# Fitting a nanobody to the sheet of Cas2

The surface in question is a stretch of β-sheet and a neighbouring loop on Cas2, a CRISPR-associated endoribonuclease from Bacteroidales. The binder is a nanobody of 113 residues. Nobody has measured binding here: every structure and outcome is a computed prediction.

Target: MHILVTYDVDTTSKEGARRLRHVAKACIDYGQRVQNSVFECEVTEAQYCLLIERIKRIIDMSLDSVRFYILNKNENKRVKVIGVETAYKVNNALII

Starting nanobody: EVQLVESGGGVVQPGGSLRLSCVASRISSPLLLMAWYRQTPGNQRDWLATILFSGASDYADSVKGRFTVSRDNAKNTVYLQMNSLRPEDTALYYCRDNIREYWGQGTLVTVSS

A model of the two together, with the target as the first chain:
Amino acid sequence: MHILVTYDVDTTSKEGARRLRHVAKACIDYGQRVQNSVFECEVTEAQYCLLIERIKRIIDMSLDSVRFYILNKNENKRVKVIGVETAYKVNNALII
Amino acid sequence: EVQLVESGGGVVQPGGSLRLSCVASRISSPLLLMAWYRQTPGNQRDWLATILFSGASDYADSVKGRFTVSRDNAKNTVYLQMNSLRPEDTALYYCRDNIREYWGQGTLVTVSS
């Protein structure tokens, strides 16, 4: 299955900068970086579940957010969000 | 705000081909996750295909092997190549930015025998 992973990690601290690097490292095992905080991954359902669990262990659920988009289904059932459930601003990824 | 404009719709005979285009403007970030849908009167919009920034794509079973989605990132454009068209492909075709949740206006495709 193809997925898009977008993340917004609070990097105002050294701990946040570390979490950002570790989220990226987790995503690299399954796919390719396409923007600073965006990965395209190809995974089995088992690998998808493992990736979610790994990212949950890395992020701060009160500061960070990660969104998972699954390509081959209706969008309403194919977005999973962990962490802060605010709308993700794709435009922030391009300002860099 | 993003603006999506579809084009390339028209009237074609069964077995024919059309190429649809979706041009994005007023964007400050890449088109990360783009999709094509279609709608017939009285029905909800049906998903057809999705394409990632890299060009990796997926298709609904009803169009797999006949339709091909592609993109030109330099032009902020996504395409839908439709081959072996059938009367049941007659619909209003939309592109959508599935990250920004923004729809284009649609372009009409009519396949008439």

Numbering runs sequentially along each chain rather than by an antibody scheme. Each candidate changes the reference, meaning the best design so far, and is compared with it. The starting nanobody has no dependable pose on the target.

## 1. T50D/A56D

Problem: What do two aspartates do in CDR2?

Solution: The candidate ranks worse and is set aside. Neither design can be placed reliably, so contacts cannot tell us why, or which change matters.

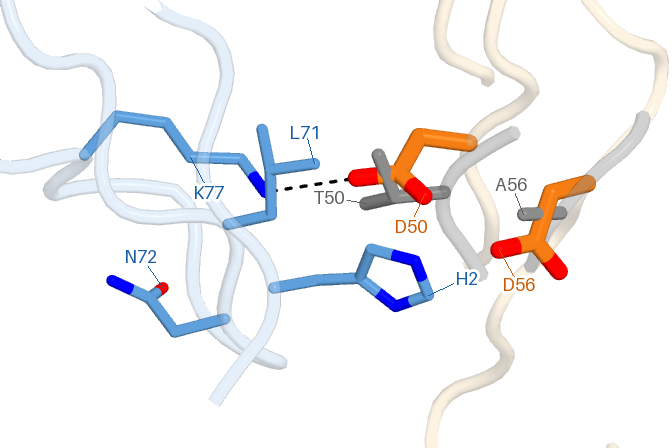
T50D/A56D near target H2, L71, N72 and K77, with old side chains gray, new ones orange and target residues blue. Throughout, dashed lines are the polar contacts of just the one model drawn; the text goes by what most predictions agree on, which may be fewer bonds.

## 2. L52D/F53L

Problem: What if CDR2 trades a leucine for an acid, and a phenylalanine for a leucine?

Solution: This pair is predicted to bind worse, and we keep the starting sequence. The pose remains uncertain, leaving no contacts to interpret.

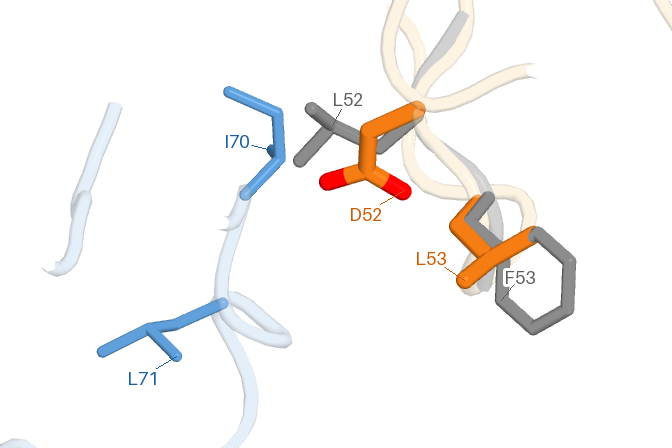
L52D/F53L near target I70 and L71, with the old binder superimposed on the new pose.

## 3. A56F

Problem: How does an aromatic ring fare in place of this CDR2 alanine?

Solution: The modelled interaction gets stronger, and A56F enters the reference. A credible pose emerges, with F56 resting against H2 on a target strand. The ring probably supplies a broad contact surface that a methyl group cannot.

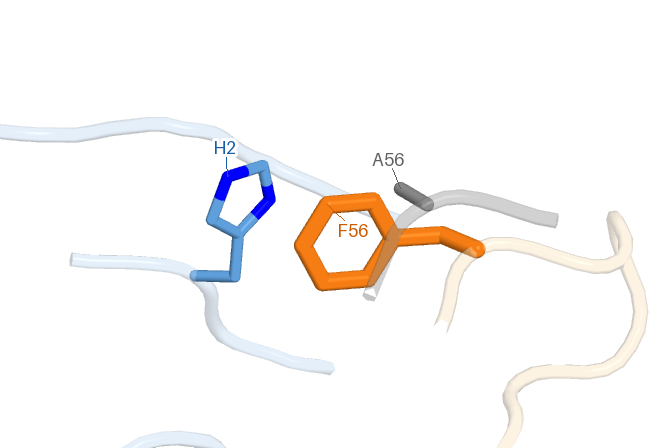
A56F beside target H2.

## 4. P30A

Problem: What happens when CDR1 exchanges its proline for alanine?

Solution: The ranking is about level, so P30 stays. Alanine lies against target Q35 as proline does, although the pose moves. The proline ring seems dispensable for this contact.

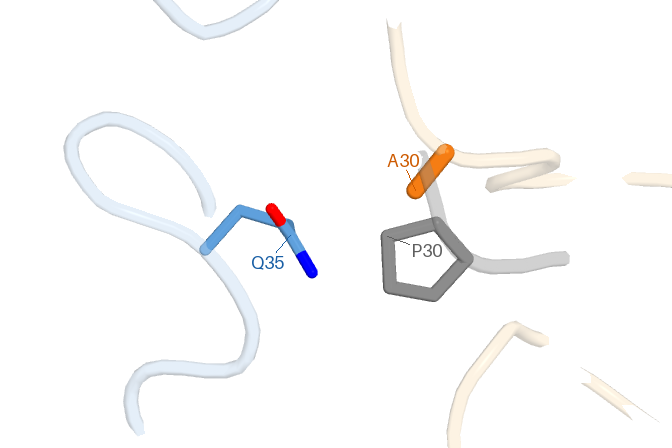
P30A beside target Q35.

## 5. N98W/I99W

Problem: What do adjacent tryptophans do in CDR3?

Solution: The candidate ranks far worse and is dropped. In the reference, N98 grazes target Y69 and I99 sits against it; with the tryptophans, no reliable pose remains. Crowding is plausible, but this pair cannot separate the two changes.

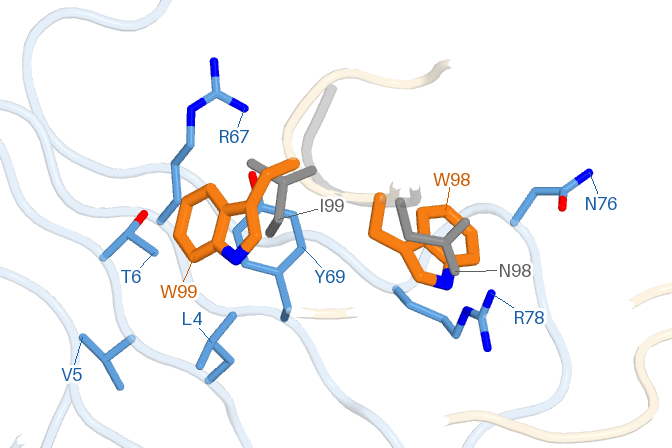
N98W/I99W superimposed on the reference pose, near target L4, T6, R67, Y69 and N76.

## 6. N98E

Problem: And if CDR3 position 98 alone changes, to glutamate?

Solution: It is predicted to bind better, so we carry N98E forward. Where asparagine only brushes target Y69, glutamate lies against K77 in the target loop. Its extra length and negative charge probably suit that lysine.

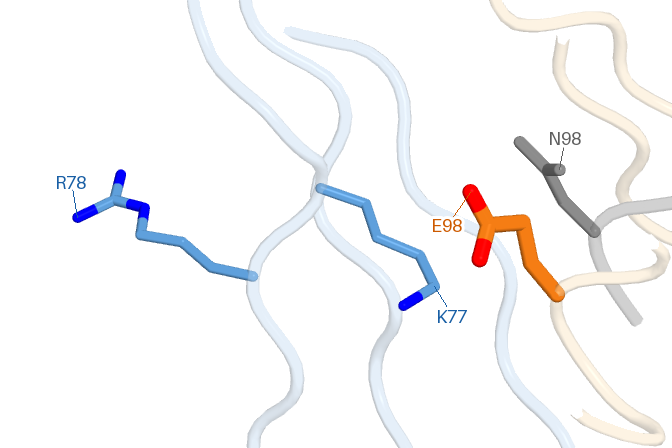
N98E with target K77 and R78.

## 7. L52I

Problem: How does swapping leucine for its isomer play out in CDR2?

Solution: The modelled interaction gets much weaker, and L52 stays. Both residues touch target E40 and L71, so the contact partners do not explain the loss. Isoleucine branches closer to the backbone, which may fit this spot poorly.

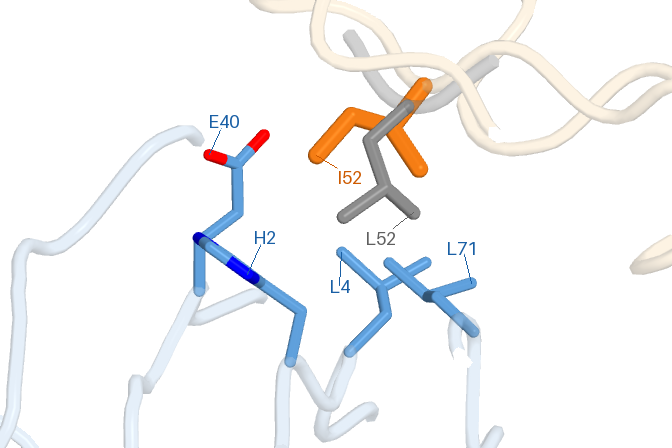
L52I among target H2, L4, E40 and L71.

## 8. F53Y

Problem: What does a hydroxyl on this CDR2 ring do?

Solution: Predicted binding is essentially unchanged, and we retain F53. The pose shifts, but either ring leans on target V34, and either backbone hydrogen-bonds to target E40. The hydroxyl finds no evident partner.

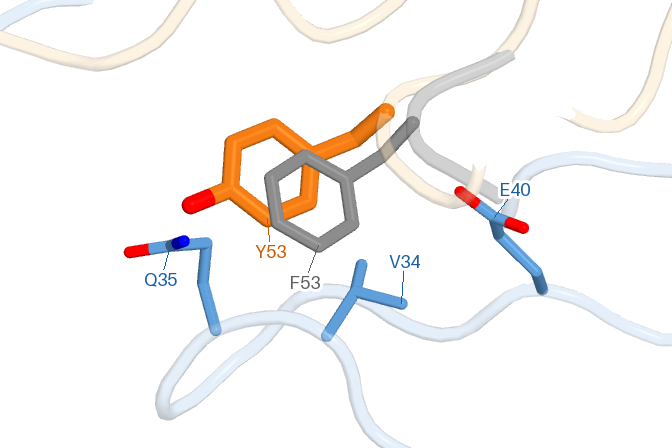
F53Y with target V34, Q35 and E40.

## 9. D58K/I99K

Problem: What follows from placing one lysine in CDR2 and another in CDR3?

Solution: The pair ranks far worse and is discarded. The reference has D58 just reaching target N72 and K73, and I99 against target Y69; the candidate has no trustworthy pose. Positive charge near a lysine-bearing loop could hurt, as could losing a hydrophobic side chain, but neither is isolated.

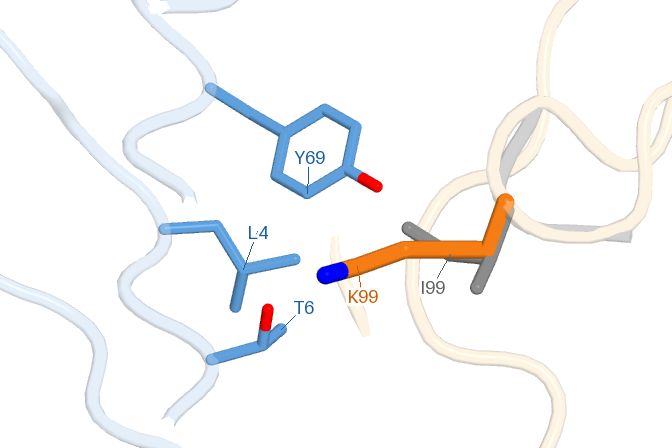
I99K superimposed on the reference pose, near target L4, T6 and Y69.

## 10. L33P

Problem: How does proline fare at CDR1 position 33?

Solution: Predicted binding is far worse, so L33 remains. Leucine nestles against target Y69 and L71, whereas the proline variant cannot be docked with confidence. Proline shortens the hydrophobic reach and restricts the backbone, and either could be responsible.

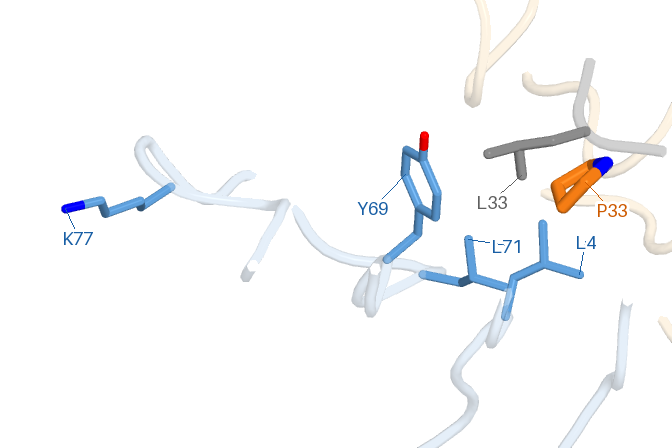
L33P near target L4, Y69, L71 and K77.

## 11. L33Y/E98R

Problem: What about tyrosine at that CDR1 position, together with a charge reversal in CDR3?

Solution: The candidate ranks about the same, and the reference stands. Y33 keeps leucine's contacts with target Y69 and L71, adds target L4, and hydrogen-bonds to target E75. R98 gives up glutamate's contact with target K77 for a salt bridge to E75 and a hydrogen bond to its backbone.

The target loop thus offers partners of either charge. More contacts bring no net gain here, though one change may be masking the other.

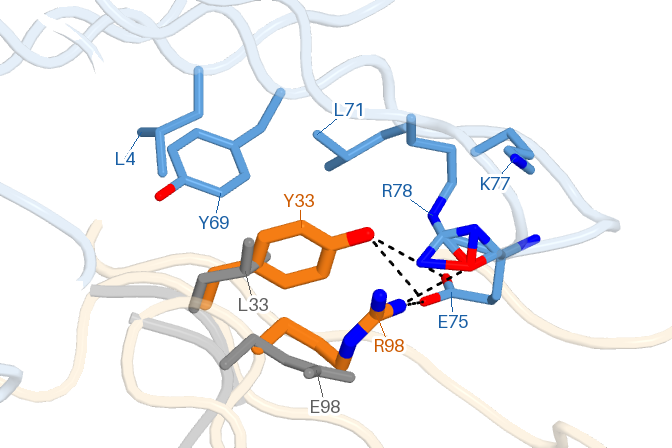
L33Y/E98R with target L4, Y69, L71, E75 and K77.

## 12. I99F

Problem: What happens when the CDR3 isoleucine becomes phenylalanine?

Solution: The result is a much weaker modelled interaction, and we keep I99. The ring preserves the contact with target Y69 and also reaches target T6, so no lost partner accounts for this. Perhaps the site suits a compact aliphatic shape better than a flat ring.

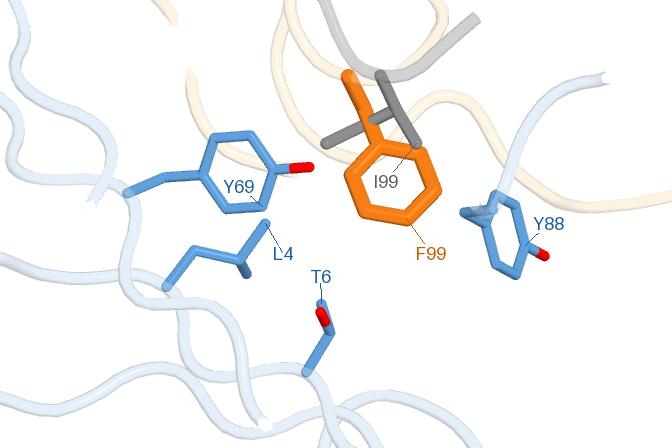
I99F near target L4, T6, Y69 and Y88.

## 13. P30E

Problem: How does an acid behave at CDR1 position 30?

Solution: It ranks worse and is not kept. Glutamate still meets target Q35, and binder L33 even gains a contact with target L4. The contacts leave the decline unexplained; partly burying an unpaired charge is one possibility.

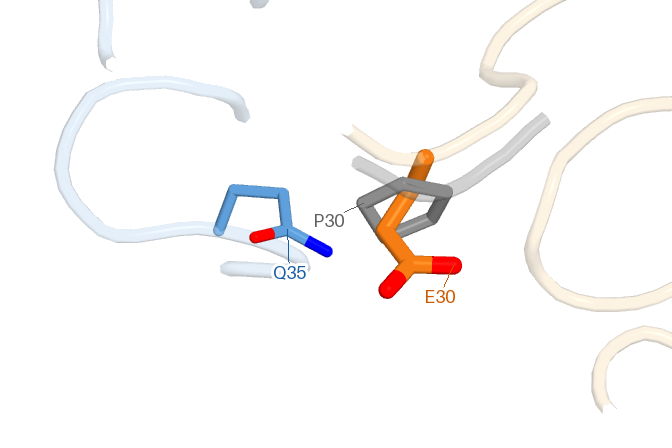
P30E beside target Q35.

## 14. P30T

Problem: And threonine, small and uncharged, in the same place?

Solution: This candidate is predicted to bind worse, so proline stays. Threonine only skims target Q35, where proline sits snugly. Since alanine holds that contact, the trouble may lie in threonine's branched shape.

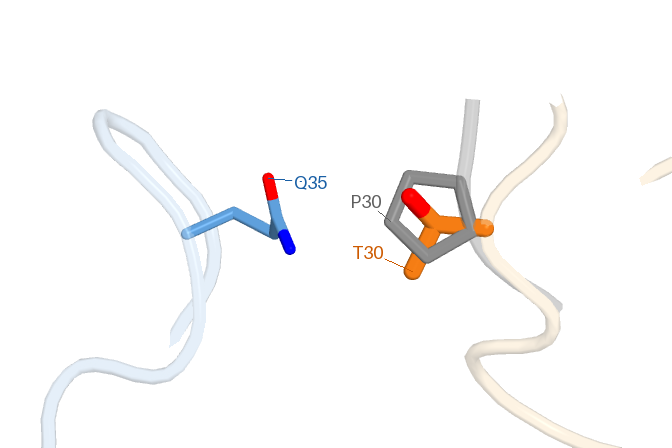
P30T beside target Q35.

## 15. I99W

Problem: What does tryptophan do at CDR3 position 99 without a second change?

Solution: It ranks far worse and is rejected. Isoleucine's packing against target Y69 gives way to an uncertain pose. This change alone could therefore account for candidate 5, and with phenylalanine it suggests limited room for rings.

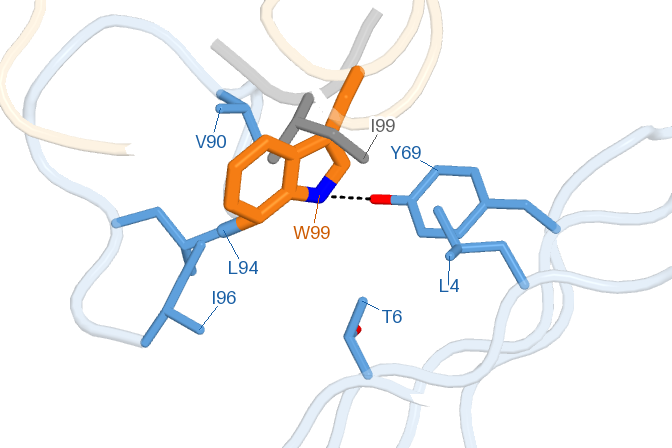
I99W near target L4, T6, Y69, V90, L94 and I96.

## 16. F53H

Problem: How does a smaller, more polar ring compare in CDR2?

Solution: The modelled interaction gets weaker, and F53 remains. Histidine keeps the backbone hydrogen bond to target E40 but loses the contact with target V34. Elsewhere, binder I99 gains target L4 while binder L33 loses target L71. Given tyrosine's result, V34 seems to favor a larger, more hydrophobic ring.

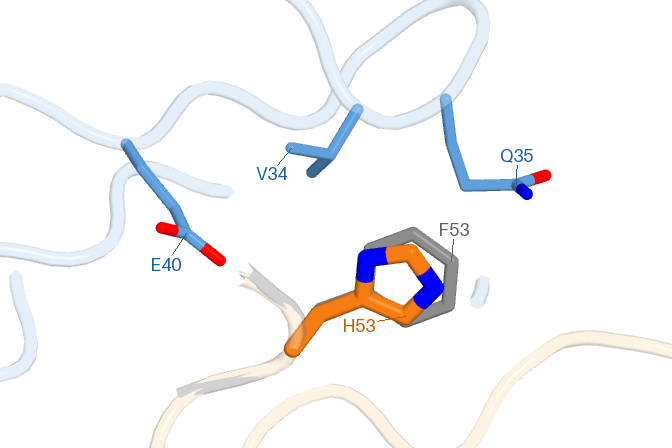
F53H with target V34, Q35 and E40.

## 17. P30N/D58T

Problem: What comes of asparagine in CDR1 combined with threonine in CDR2?

Solution: The pair is predicted to bind far better, and both changes join the reference. Where proline simply rests on target Q35, N30 hydrogen-bonds to the backbone of target V34, and its own backbone bonds to Q35. T58 settles against target L71, replacing aspartate's glancing contacts with target N72 and K73.

Other binder residues gain too: L32 meets target Q35, L52 meets target L4, and K64 hydrogen-bonds to target N74. The interface appears to seat more closely, but we cannot credit either change alone.

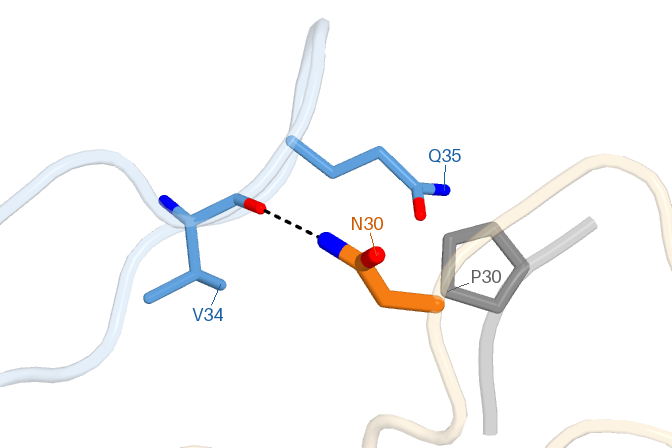
P30N with target V34 and Q35.

## 18. I99W

Problem: With N30 and T58 in place, how does tryptophan fare at CDR3 position 99?

Solution: Predicted binding is again far worse, and isoleucine stays. I99 now sits against both target L4 and Y69, while tryptophan leaves the pose unresolved. The apparent intolerance of bulk persists in this background.

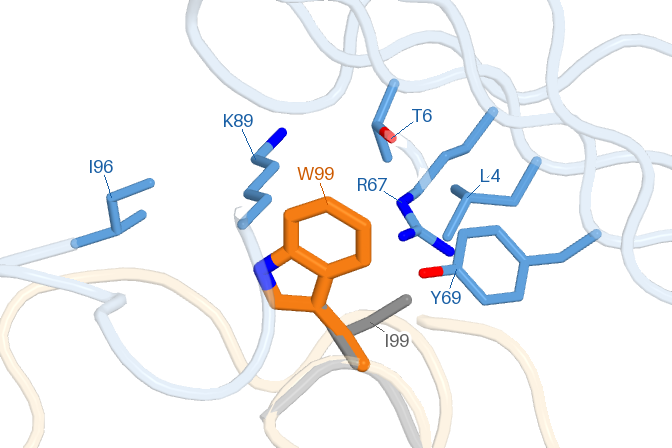
I99W superimposed on the reference pose, near target L4, T6, R67 and Y69.

## What the target wants

The best design is candidate 17, carrying P30N/A56F/D58T/N98E. It ranks far better than the start, and its interface is predicted with confidence.

Final nanobody: EVQLVESGGGVVQPGGSLRLSCVASRISSNLLLMAWYRQTPGNQRDWLATILFSGFSTYADSVKGRFTVSRDNAKNTVYLQMNSLRPEDTALYYCRDEIREYWGQGTLVTVSS

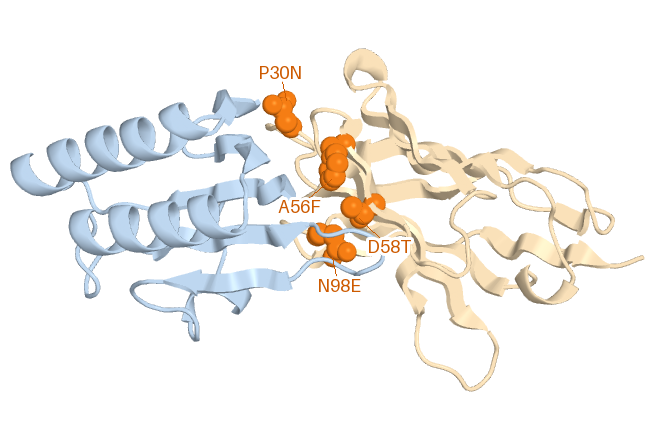
The whole final complex, with the target pale blue, the binder pale orange and side chains that differ from the start as orange spheres.

The predictions favor hydrophobic cover over the target's sheet. Binder L33 covers target Y69 and L71, I99 covers L4 and Y69, and L52 spans H2, L4, E40 and L71. Binder T50 and T58 also meet target L71. Phenylalanine suits position 56, against target H2 and L71, while phenylalanine or tyrosine suits position 53, against target V34.

Around this patch, they favor well-placed polar groups. Binder N30 bonds to target V34 and Q35, and the backbone of F53 and S54 engages target E40. Glutamate at position 98 forms a salt bridge with target K77 in the final model, although binder R96 brings a like charge close by. Along the same target loop, binder Y37 and W47 hydrogen-bond to N76, and Y59, D61 and K64 to N74; these positions are untested.

The predictions disfavor large rings at binder position 99, isoleucine at 52, proline at 33, histidine at 53, and glutamate or threonine at 30. New charges at 50, 52, 56, 58 and 99 also rank worse, though only as parts of paired changes. Above all, they favor side chains whose shape fits the sheet, since keeping or adding contacts does not by itself improve a design.